# Editing a nanobody against 7,8-dihydroneopterin aldolase

A glutamate at the end of a helix marks this site on 7,8-dihydroneopterin aldolase from Verrucomicrobiaceae. Around it lies a largely helical surface of alanines, leucines and aspartates.

Target sequence: MESLHQIEIRRLKVSCHIGVPEEERALPQQLRVTVKLTSATPFEAMGDEISRTLDYAALASAIQDLSSARPRRLIETLAADVADLVLESPVVKSVEVTVEKHILPDTECVAVHLRRGR

Starting nanobody: QLQLVETGGGLVKPGGSLRLSCVVSGFPLSLYSMAWVRQAPGKELEWVSTIRNFSGAIYYEDSVRGRFTISTDNAKNTLYLQMSSLKPEDTAVYYCARGVVLRGRVYLPFGPWGQGTQVTVSS

Predicted starting complex, target first:
Amino acid sequence: MESLHQIEIRRLKVSCHIGVPEEERALPQQLRVTVKLTSATPFEAMGDEISRTLDYAALASAIQDLSSARPRRLIETLAADVADLVLESPVVKSVEVTVEKHILPDTECVAVHLRRGR
Amino acid sequence: QLQLVETGGGLVKPGGSLRLSCVVSGFPLSLYSMAWVRQAPGKELEWVSTIRNFSGAIYYEDSVRGRFTISTDNAKNTLYLQMSSLKPEDTAVYYCARGVVLRGRVYLPFGPWGQGTQVTVSS
């Protein structure tokens, strides 16, 4: 069984114009985005070199920019957009994206979860 | 504090070349997608090219593909646009900015913006 070498950005704060009703979408909302990606390069093969791994600070900034760049109706759409962004990097073998939105009173959040491979 | 300074514009004949520079201070280029946009007289802003520093991905608007090259020097915190085979239609003020490309669509609402540099292509 092969080992999995995963990097996770957990519950990144993002600002989104999101929601099916236009009134909800007119103002930004804070959502949380989790990205768990599988590295195509094993950790021990990275030689302690930042150039051989994913620049997670740049990825986090890119996810934040992507989230605010356009309005969306569905958090599923944001999850798909984030997955596409992450998979642009050749270092990424697969990705799991979770988008959390806090819209119901009796739960911590509604979340969508997307898994996509190369 | 945050500053984008575009230089390198000028008057050039059709078929000529120019290299635009955008020196960025106040944030590291290496963390952001950067774009060149342009505005011709009387027209809306038009996206030209984007470099996504996270992935190394580079995108061009169709009319400039093969003629323009976007690049960065992260050590100098500088974005470049090498323009060749210039046409009168390329006449515009050119700006650098943060920008996002998603599935071939471009979204350019982000600041900061520079003051721009004028490119004029005329006989």
């Amino acid at each position: 069984m092969e080992s999995l070498h995963q990097i996770e950005i957990r519950r990144l704060k993002v600002s989104c114009h999101i929601g099916v009703p236009e009134e909800e979408r007119a103002l930004p909302q804070q959502l949380r985005v989790t990205v768990k990606l599988t590295s195509a390069t094993p950790f021990e093969a990275m030689g302690d070199e930042i150039s051989r791994t994913l620049d997670y600070a740049a990825l986090a900034s890119a996810i934040q920019d992507l989230s605010s760049a356009r309005p969306r109706r569905l958090i599923e759409t944001l999850a798909a957009d984030v997955a596409d962004l992450v998979l642009e990097s050749p270092v990424v073998k697969s990705v799991e994206v979770t988008v959390e939105k806090h819209i119901l009173p009796d739960t911590e959040c509604v979340a969508v979860h997307l898994r996509r491979g190369r | 504090q945050l500053q984008l300074v575009e230089t390198g514009g000028g008057l050039v004949k059709p078929g000529g070349s120019l290299r635009l520079s955008c020196v960025v201070s106040g944030f590291p280029l290496s963390l952001y997608s950067m774009a060149w946009v342009r505005q011709a007289p009387g027209k809306e802003l038009e996206w030209v090219s984007t470099i996504r520093n996270f992935s190394g991905a580079i995108y061009y608007e169709d009319s400039v593909r093969g003629r323009f090259t976007i690049s960065t020097d992260n050590a100098k915190n500088t974005l470049y646009l090498q323009m060749s085979s210039l046409k009168p239609e390329d006449t515009a003020v050119y700006y650098c900015a943060r920008g996002v490309v998603l599935r071939g669509r471009v979204y350019l609402p982000f600041g900061p913006w520079g003051q721009g540099t004028q490119v004029t292509v005329s006989s």

Each variant is made from the best design so far, called the parent, and compared with it. All structures and outcomes are model predictions, untested by experiment. Numbering runs sequentially along each chain, and residues belong to the binder unless marked as the target's.

## F54M

Problem: F54 in CDR2 rests against target A58, L59 and L85. Can methionine take its place?

Solution: Predicted affinity is far lower, and no reliable pose emerges. A flexible chain may fill this hydrophobic patch less well than a rigid ring.

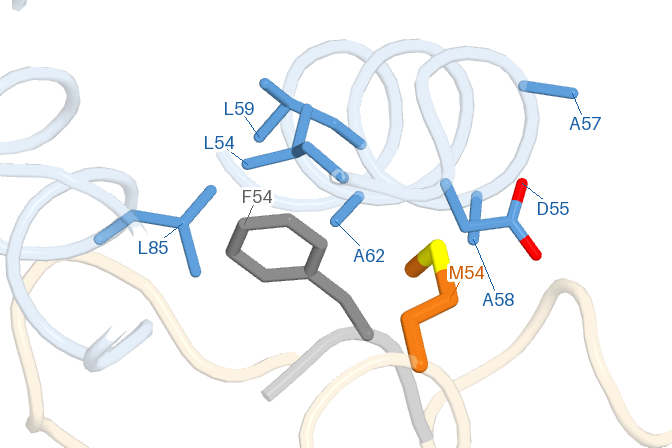
F54M is overlaid on the parent's pose near target A58, L59 and L85, with the old side chain gray, the new one orange and target residues blue. Throughout, dashed lines are the polar contacts of just the one model drawn; the text counts only contacts that most of the models share.

## S30L, L31I and Y32T

Problem: In CDR1, S30 grazes target A58, L31 touches target A57 and A58, and Y32 meets target S61. What does replacing all three do?

Solution: The change is expected to hurt. The new contacts are uncertain, and although losing the aromatic ring may matter, no edit can be singled out.

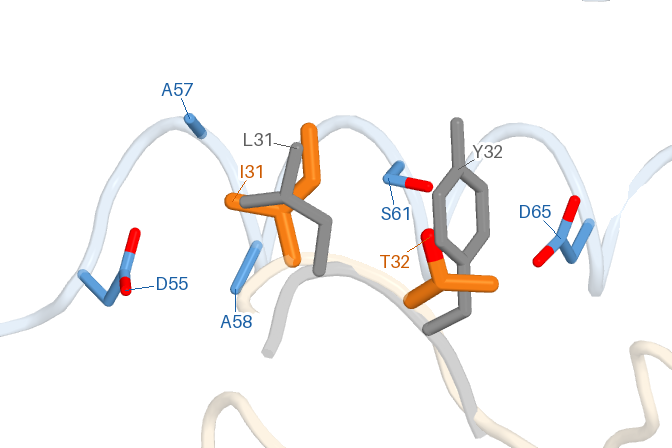
L31I and Y32T are shown beside target A57, A58 and S61.

## R52M, F54Y and R98L

Problem: R52 touches target L85 and forms a salt bridge with target E88, while R98 in CDR3 pairs with target D65. What if both become hydrophobic and F54, on its nonpolar patch, gains a hydroxyl?

Solution: The modelled interface deteriorates sharply, leaving no trustworthy pose. Neither methionine nor leucine can form a salt bridge, which plausibly contributes.

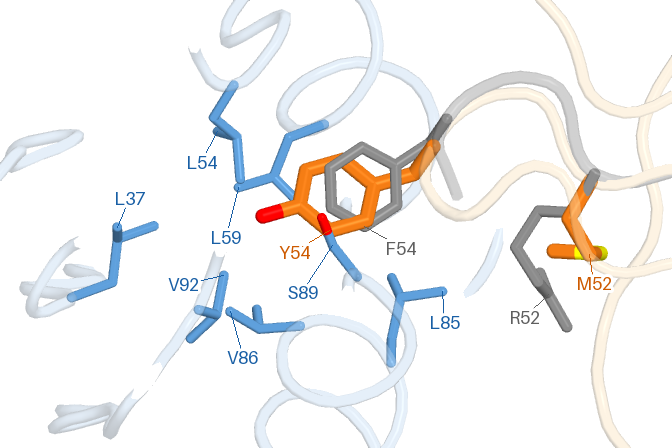
F54Y and R52M are overlaid on the parent's pose near target L59, L85 and S89.

## R52E, Y59D and R103K

Problem: R52 pairs with target E88, and Y59 hydrogen-bonds to it. R103 bridges to target D81 and D84, close to the like charge of target R70. How do two acids and a lysine fare here?

Solution: This variant is far inferior by the score. Its placement is unresolved, but the new carboxylates would probably repel target E88.

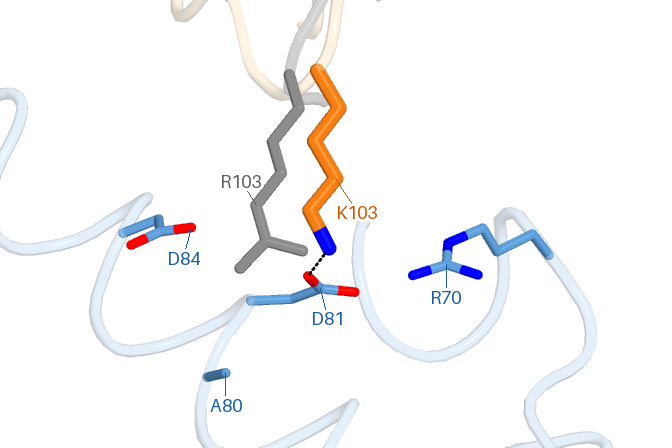
R103K is shown among target R70, D81 and D84.

## R98H

Problem: R98 forms a salt bridge with target D65. Can histidine stand in?

Solution: The edit is predicted to diminish binding. No dependable structure results, but histidine is shorter and mostly neutral, so it likely makes a poorer partner for aspartate.

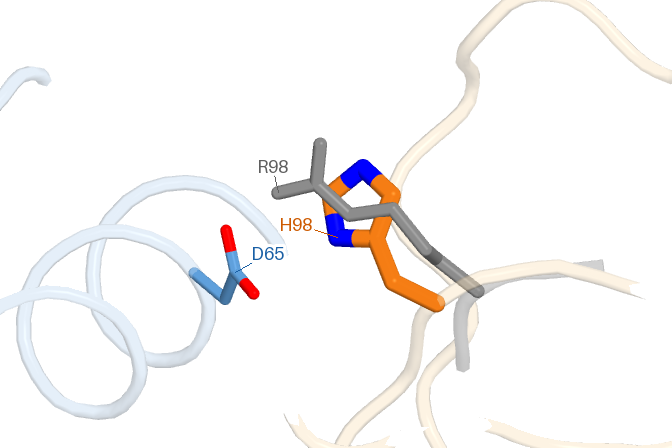
R98H is shown with target D65.

## S55N

Problem: S55 in CDR2 lies against S89 in a target loop. What follows from a larger polar side chain?

Solution: Predicted affinity is much lower. The amide may crowd the contact or alter the CDR2 turn, though the pose is too uncertain to tell.

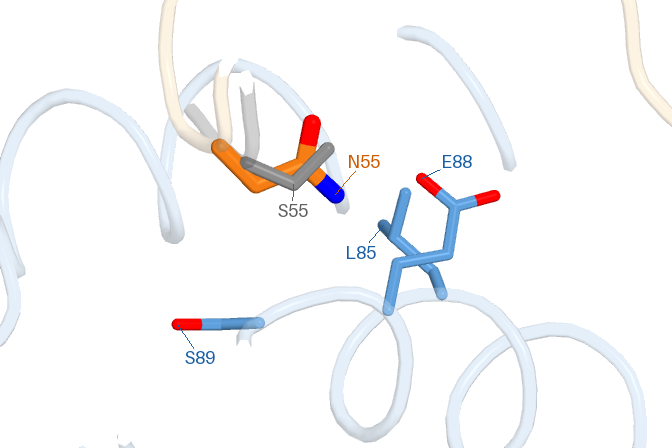
S55N is overlaid on the parent's pose near target L85, E88 and S89.

## L31M, S55N and Y107V

Problem: L31 touches target A57 and A58, S55 meets target S89, and Y107 in CDR3 covers target A69 and R70. How does this combination compare?

Solution: It is inferior by the score, with no settled binding position. S55N is already unfavorable alone, and the separate effects of the other edits are unknown.

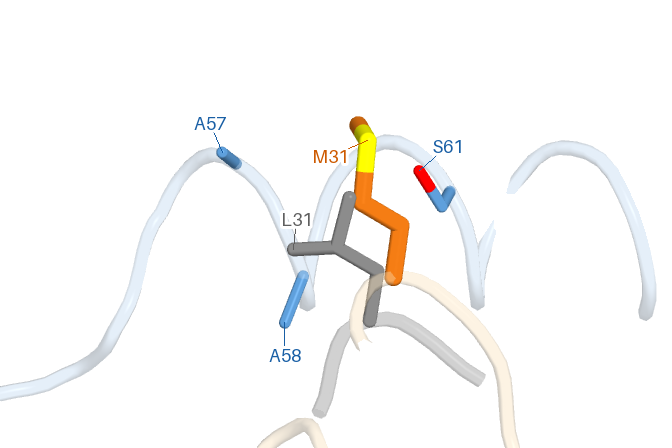
L31M is shown beside target A57, A58 and S61.

## R52K

Problem: R52 lies along target L85 and pairs with target E88. What happens when lysine supplies the charge?

Solution: The swap is expected to hurt badly, and the nanobody cannot be placed with confidence. Charge alone seems insufficient, so arginine's reach and flat, hydrogen-bonding tip may be what counts.

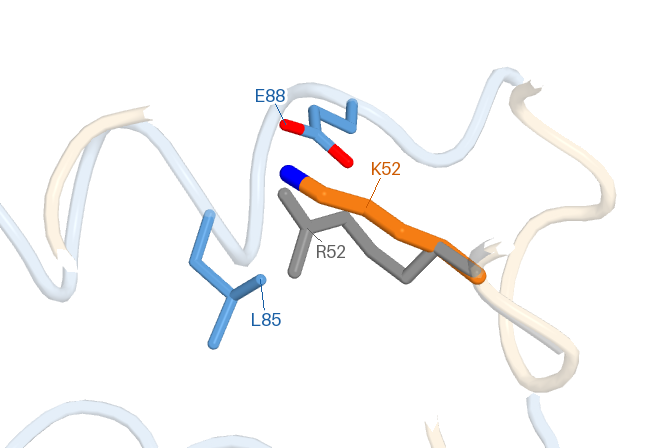
R52K is overlaid on the parent's pose beside target L85 and E88.

## R98Y

Problem: What does tyrosine do in place of R98, the partner of target D65?

Solution: Predicted affinity is far lower, and the contacts cannot be read reliably. Together with R98H, this suggests that a ring is no substitute for a long, positive side chain here.

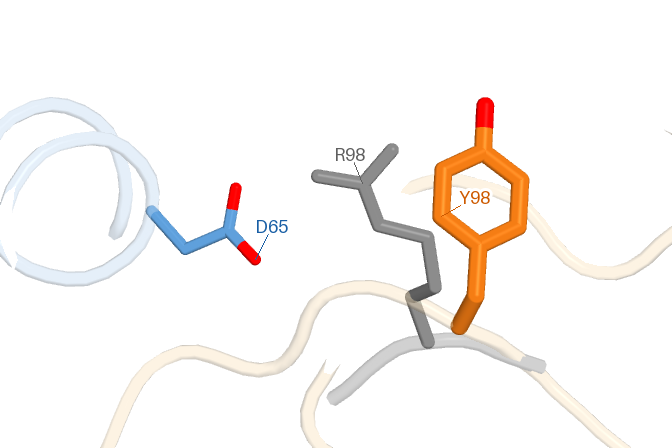
R98Y is overlaid on the parent's pose next to target D65.

## L31G

Problem: L31 sits on target A57 and A58. What is the effect of removing its side chain?

Solution: The modelled interface deteriorates, and the pose is doubtful. Glycine probably gives up nonpolar contact while loosening CDR1.

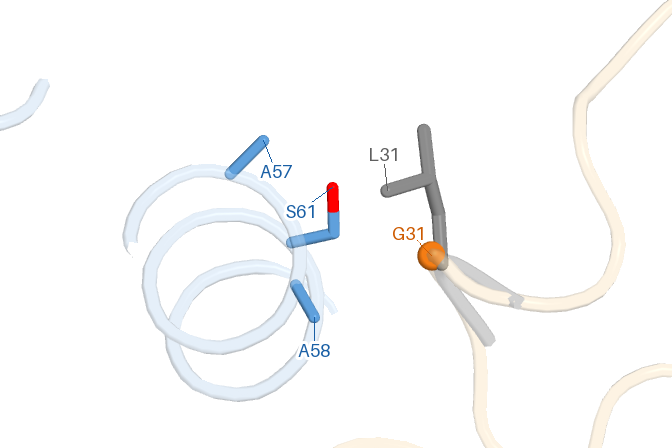
L31G is shown near target A57, A58 and S61.

## L31Y, Y32F and N53R

Problem: L31 touches target A57 and A58, Y32 meets target S61, and N53 in CDR2 has no steady partner. What do tyrosine, phenylalanine and arginine bring?

Solution: They are predicted to boost binding greatly, and this variant becomes the parent. Y31 lies against target L54, D55 and A58 and hydrogen-bonds to the backbone of target D55. F32 covers target A58, S61 and A62. R53 rests on target L85 and E88, with a hydrogen bond to the leucine's backbone and a salt bridge to the glutamate.

The pose also shifts. P28 reaches target A58, F54 trades target A58 and L59 for target E88 and P90, and Y59 loses its hydrogen bond to target E88. Rings probably suit the small side chains of this helix, which let them lie close, while arginine complements the nearby acid. No edit can take the credit alone.

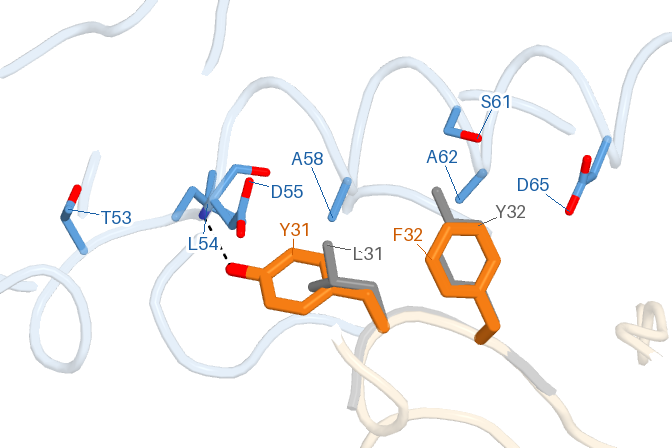
L31Y and Y32F are shown near target L54, D55, A58, S61 and A62, with the old binder overlaid on the new pose.

## Y31V, F54S and L102V

Problem: Y31 spans target L54, D55 and A58, F54 meets target E88, S89 and P90, and L102 in CDR3 touches target L66 and D81. What if all three shrink?

Solution: The variant is far inferior by the score and lacks a credible pose. The shorter side chains presumably leave some of this surface uncovered.

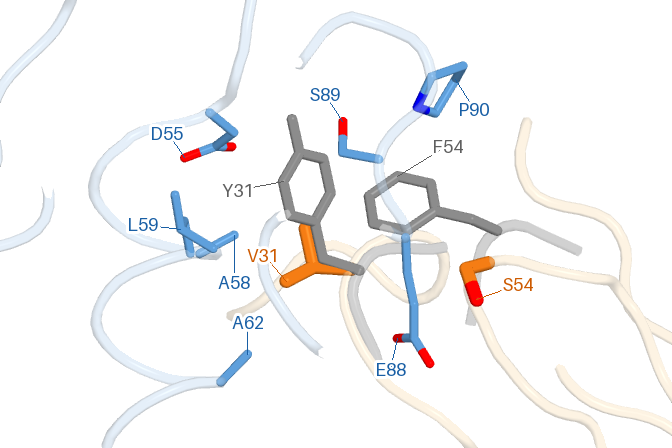
Y31V and F54S are overlaid on the parent's pose near target D55, A58, E88 and P90.

## F32Y, R52S and S55G

Problem: F32 covers target A58, S61 and A62, R52 pairs with target E88, and S55 now has no lasting contact. How do these edits fare?

Solution: Predicted affinity is much lower. Y32 keeps the ring's contacts and adds hydrogen bonds to target S61 and the backbone of target A58, but neither S52 nor G55 steadily touches the target. The lost salt bridge is a likely cause, in keeping with R52K, although the other edits may contribute.

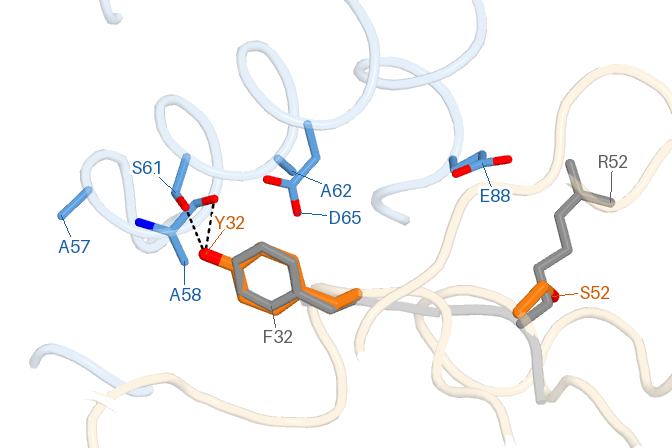
F32Y and R52S are shown with target A58, S61, A62 and E88.

## Y31R, F54R and V100N

Problem: Y31 contacts target D55, F54 contacts target E88, and V100 in CDR3 sits on target D65, L66 and A69. Do charged and polar replacements suit these positions beside acids?

Solution: Together they are expected to hurt severely. The resulting geometry is unclear, but nearby negative charge may not repay the loss of aromatic and aliphatic packing.

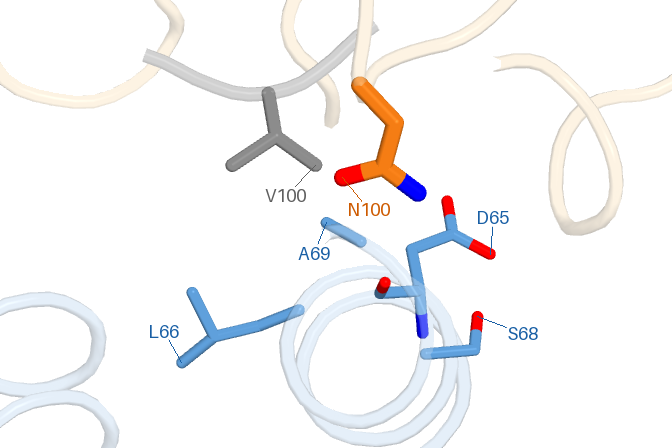
V100N is overlaid on the parent's pose near target D65, L66 and A69.

## G99A

Problem: G99 in CDR3 makes no steady contact with the target. Does adding a methyl group matter?

Solution: The modelled interface improves, and A99 is carried forward in the new parent. It has no steady target contact either, though P109 now touches target D65. Alanine may restrict the loop to a favorable shape, an indirect effect that the contacts cannot establish.

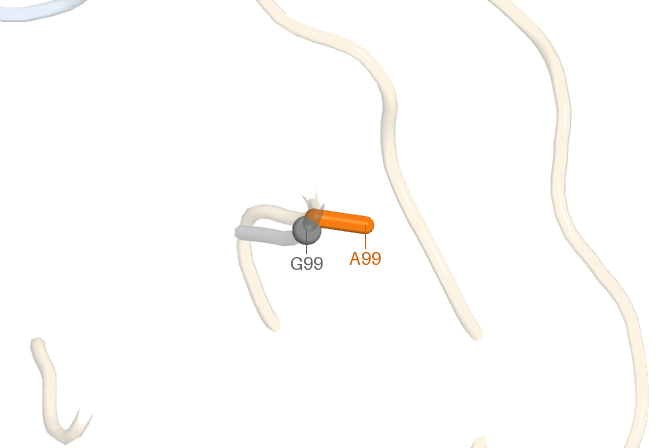
G99A is shown with no target residue near enough to draw.

## Y31G, F32Y and Y107F

Problem: Y31 meets target L54, D55 and A58, F32 covers target A58, S61 and A62, and Y107 lies on target A69 and R70. What comes of removing the first ring, adding a hydroxyl to the second and taking one from the third?

Solution: These edits are predicted to diminish binding greatly, and no convincing pose remains. Losing the packing and backbone hydrogen bond of Y31 is a plausible cause, though it is not isolated.

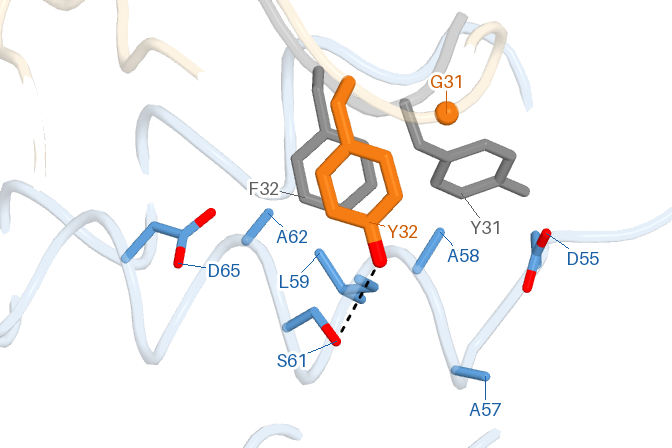
F32Y and Y31G are shown near target D55, A58, S61 and A62.

## P28T, Y31L and F32Y

Problem: P28, Y31 and F32 all touch target A58, and Y31 also bonds to the backbone of target D55. What if position 28 becomes threonine while the other two revert to their starting residues?

Solution: The modelled interface deteriorates greatly. T28 has no steady contact, and L31 touches target D55 and A58 but loses target L54 and the backbone bond. Y32 keeps its packing and hydrogen-bonds to target S61. In CDR3, V100 and Y107 lose target A69, and L102 loses target R70. Since R53 is still present, the parent's CDR1 appears to matter in its own right, perhaps partly by seating CDR3.

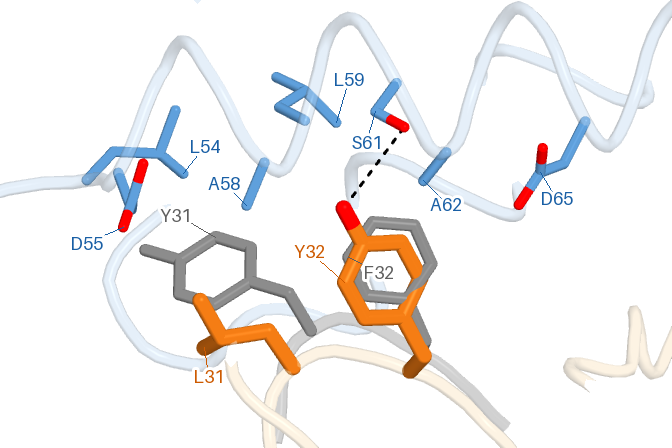
F32Y and Y31L are shown beside target L54, D55, A58 and S61.

## The design with L31Y, Y32F, N53R and G99A

The best design overall carries these four edits. It is far superior to the start by the score, and its interface is predicted with confidence.

Final sequence: QLQLVETGGGLVKPGGSLRLSCVVSGFPLSYFSMAWVRQAPGKELEWVSTIRRFSGAIYYEDSVRGRFTISTDNAKNTLYLQMSSLKPEDTAVYYCARAVVLRGRVYLPFGPWGQGTQVTVSS

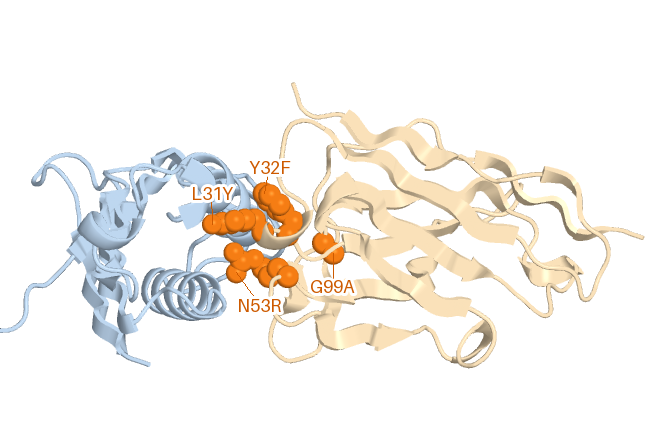
The whole final complex shows the target in pale blue and the binder in pale orange, with the side chains from L31Y, Y32F, N53R and G99A as orange spheres.

## What this target wants

The predictions favor arginines facing the target's acids: R52 and R53 at target E88, and R98 at target D65. Single edits support this at positions 52 and 98, and even lysine falls short at 52. R103 pairs with target D81, but its importance is never isolated.

They also favor rings over the target's small helical side chains. Y31 and F32 join P28 around target A58, and Y31 also reaches the target backbone, though the evidence for these residues comes from combined edits. F54 covers target E88 through P90. In CDR3, V100, L102, Y107 and P109 supply largely nonpolar packing from target D65 to R70, with alanine preferred to glycine at position 99.

The models argue against acids near target E88, asparagine at position 55 in the starting pose, and small or flexible replacements for the rings at 31 and 54. Added hydrogen bonds from tyrosine at 32 do not rescue variants that give up a salt bridge or packing elsewhere.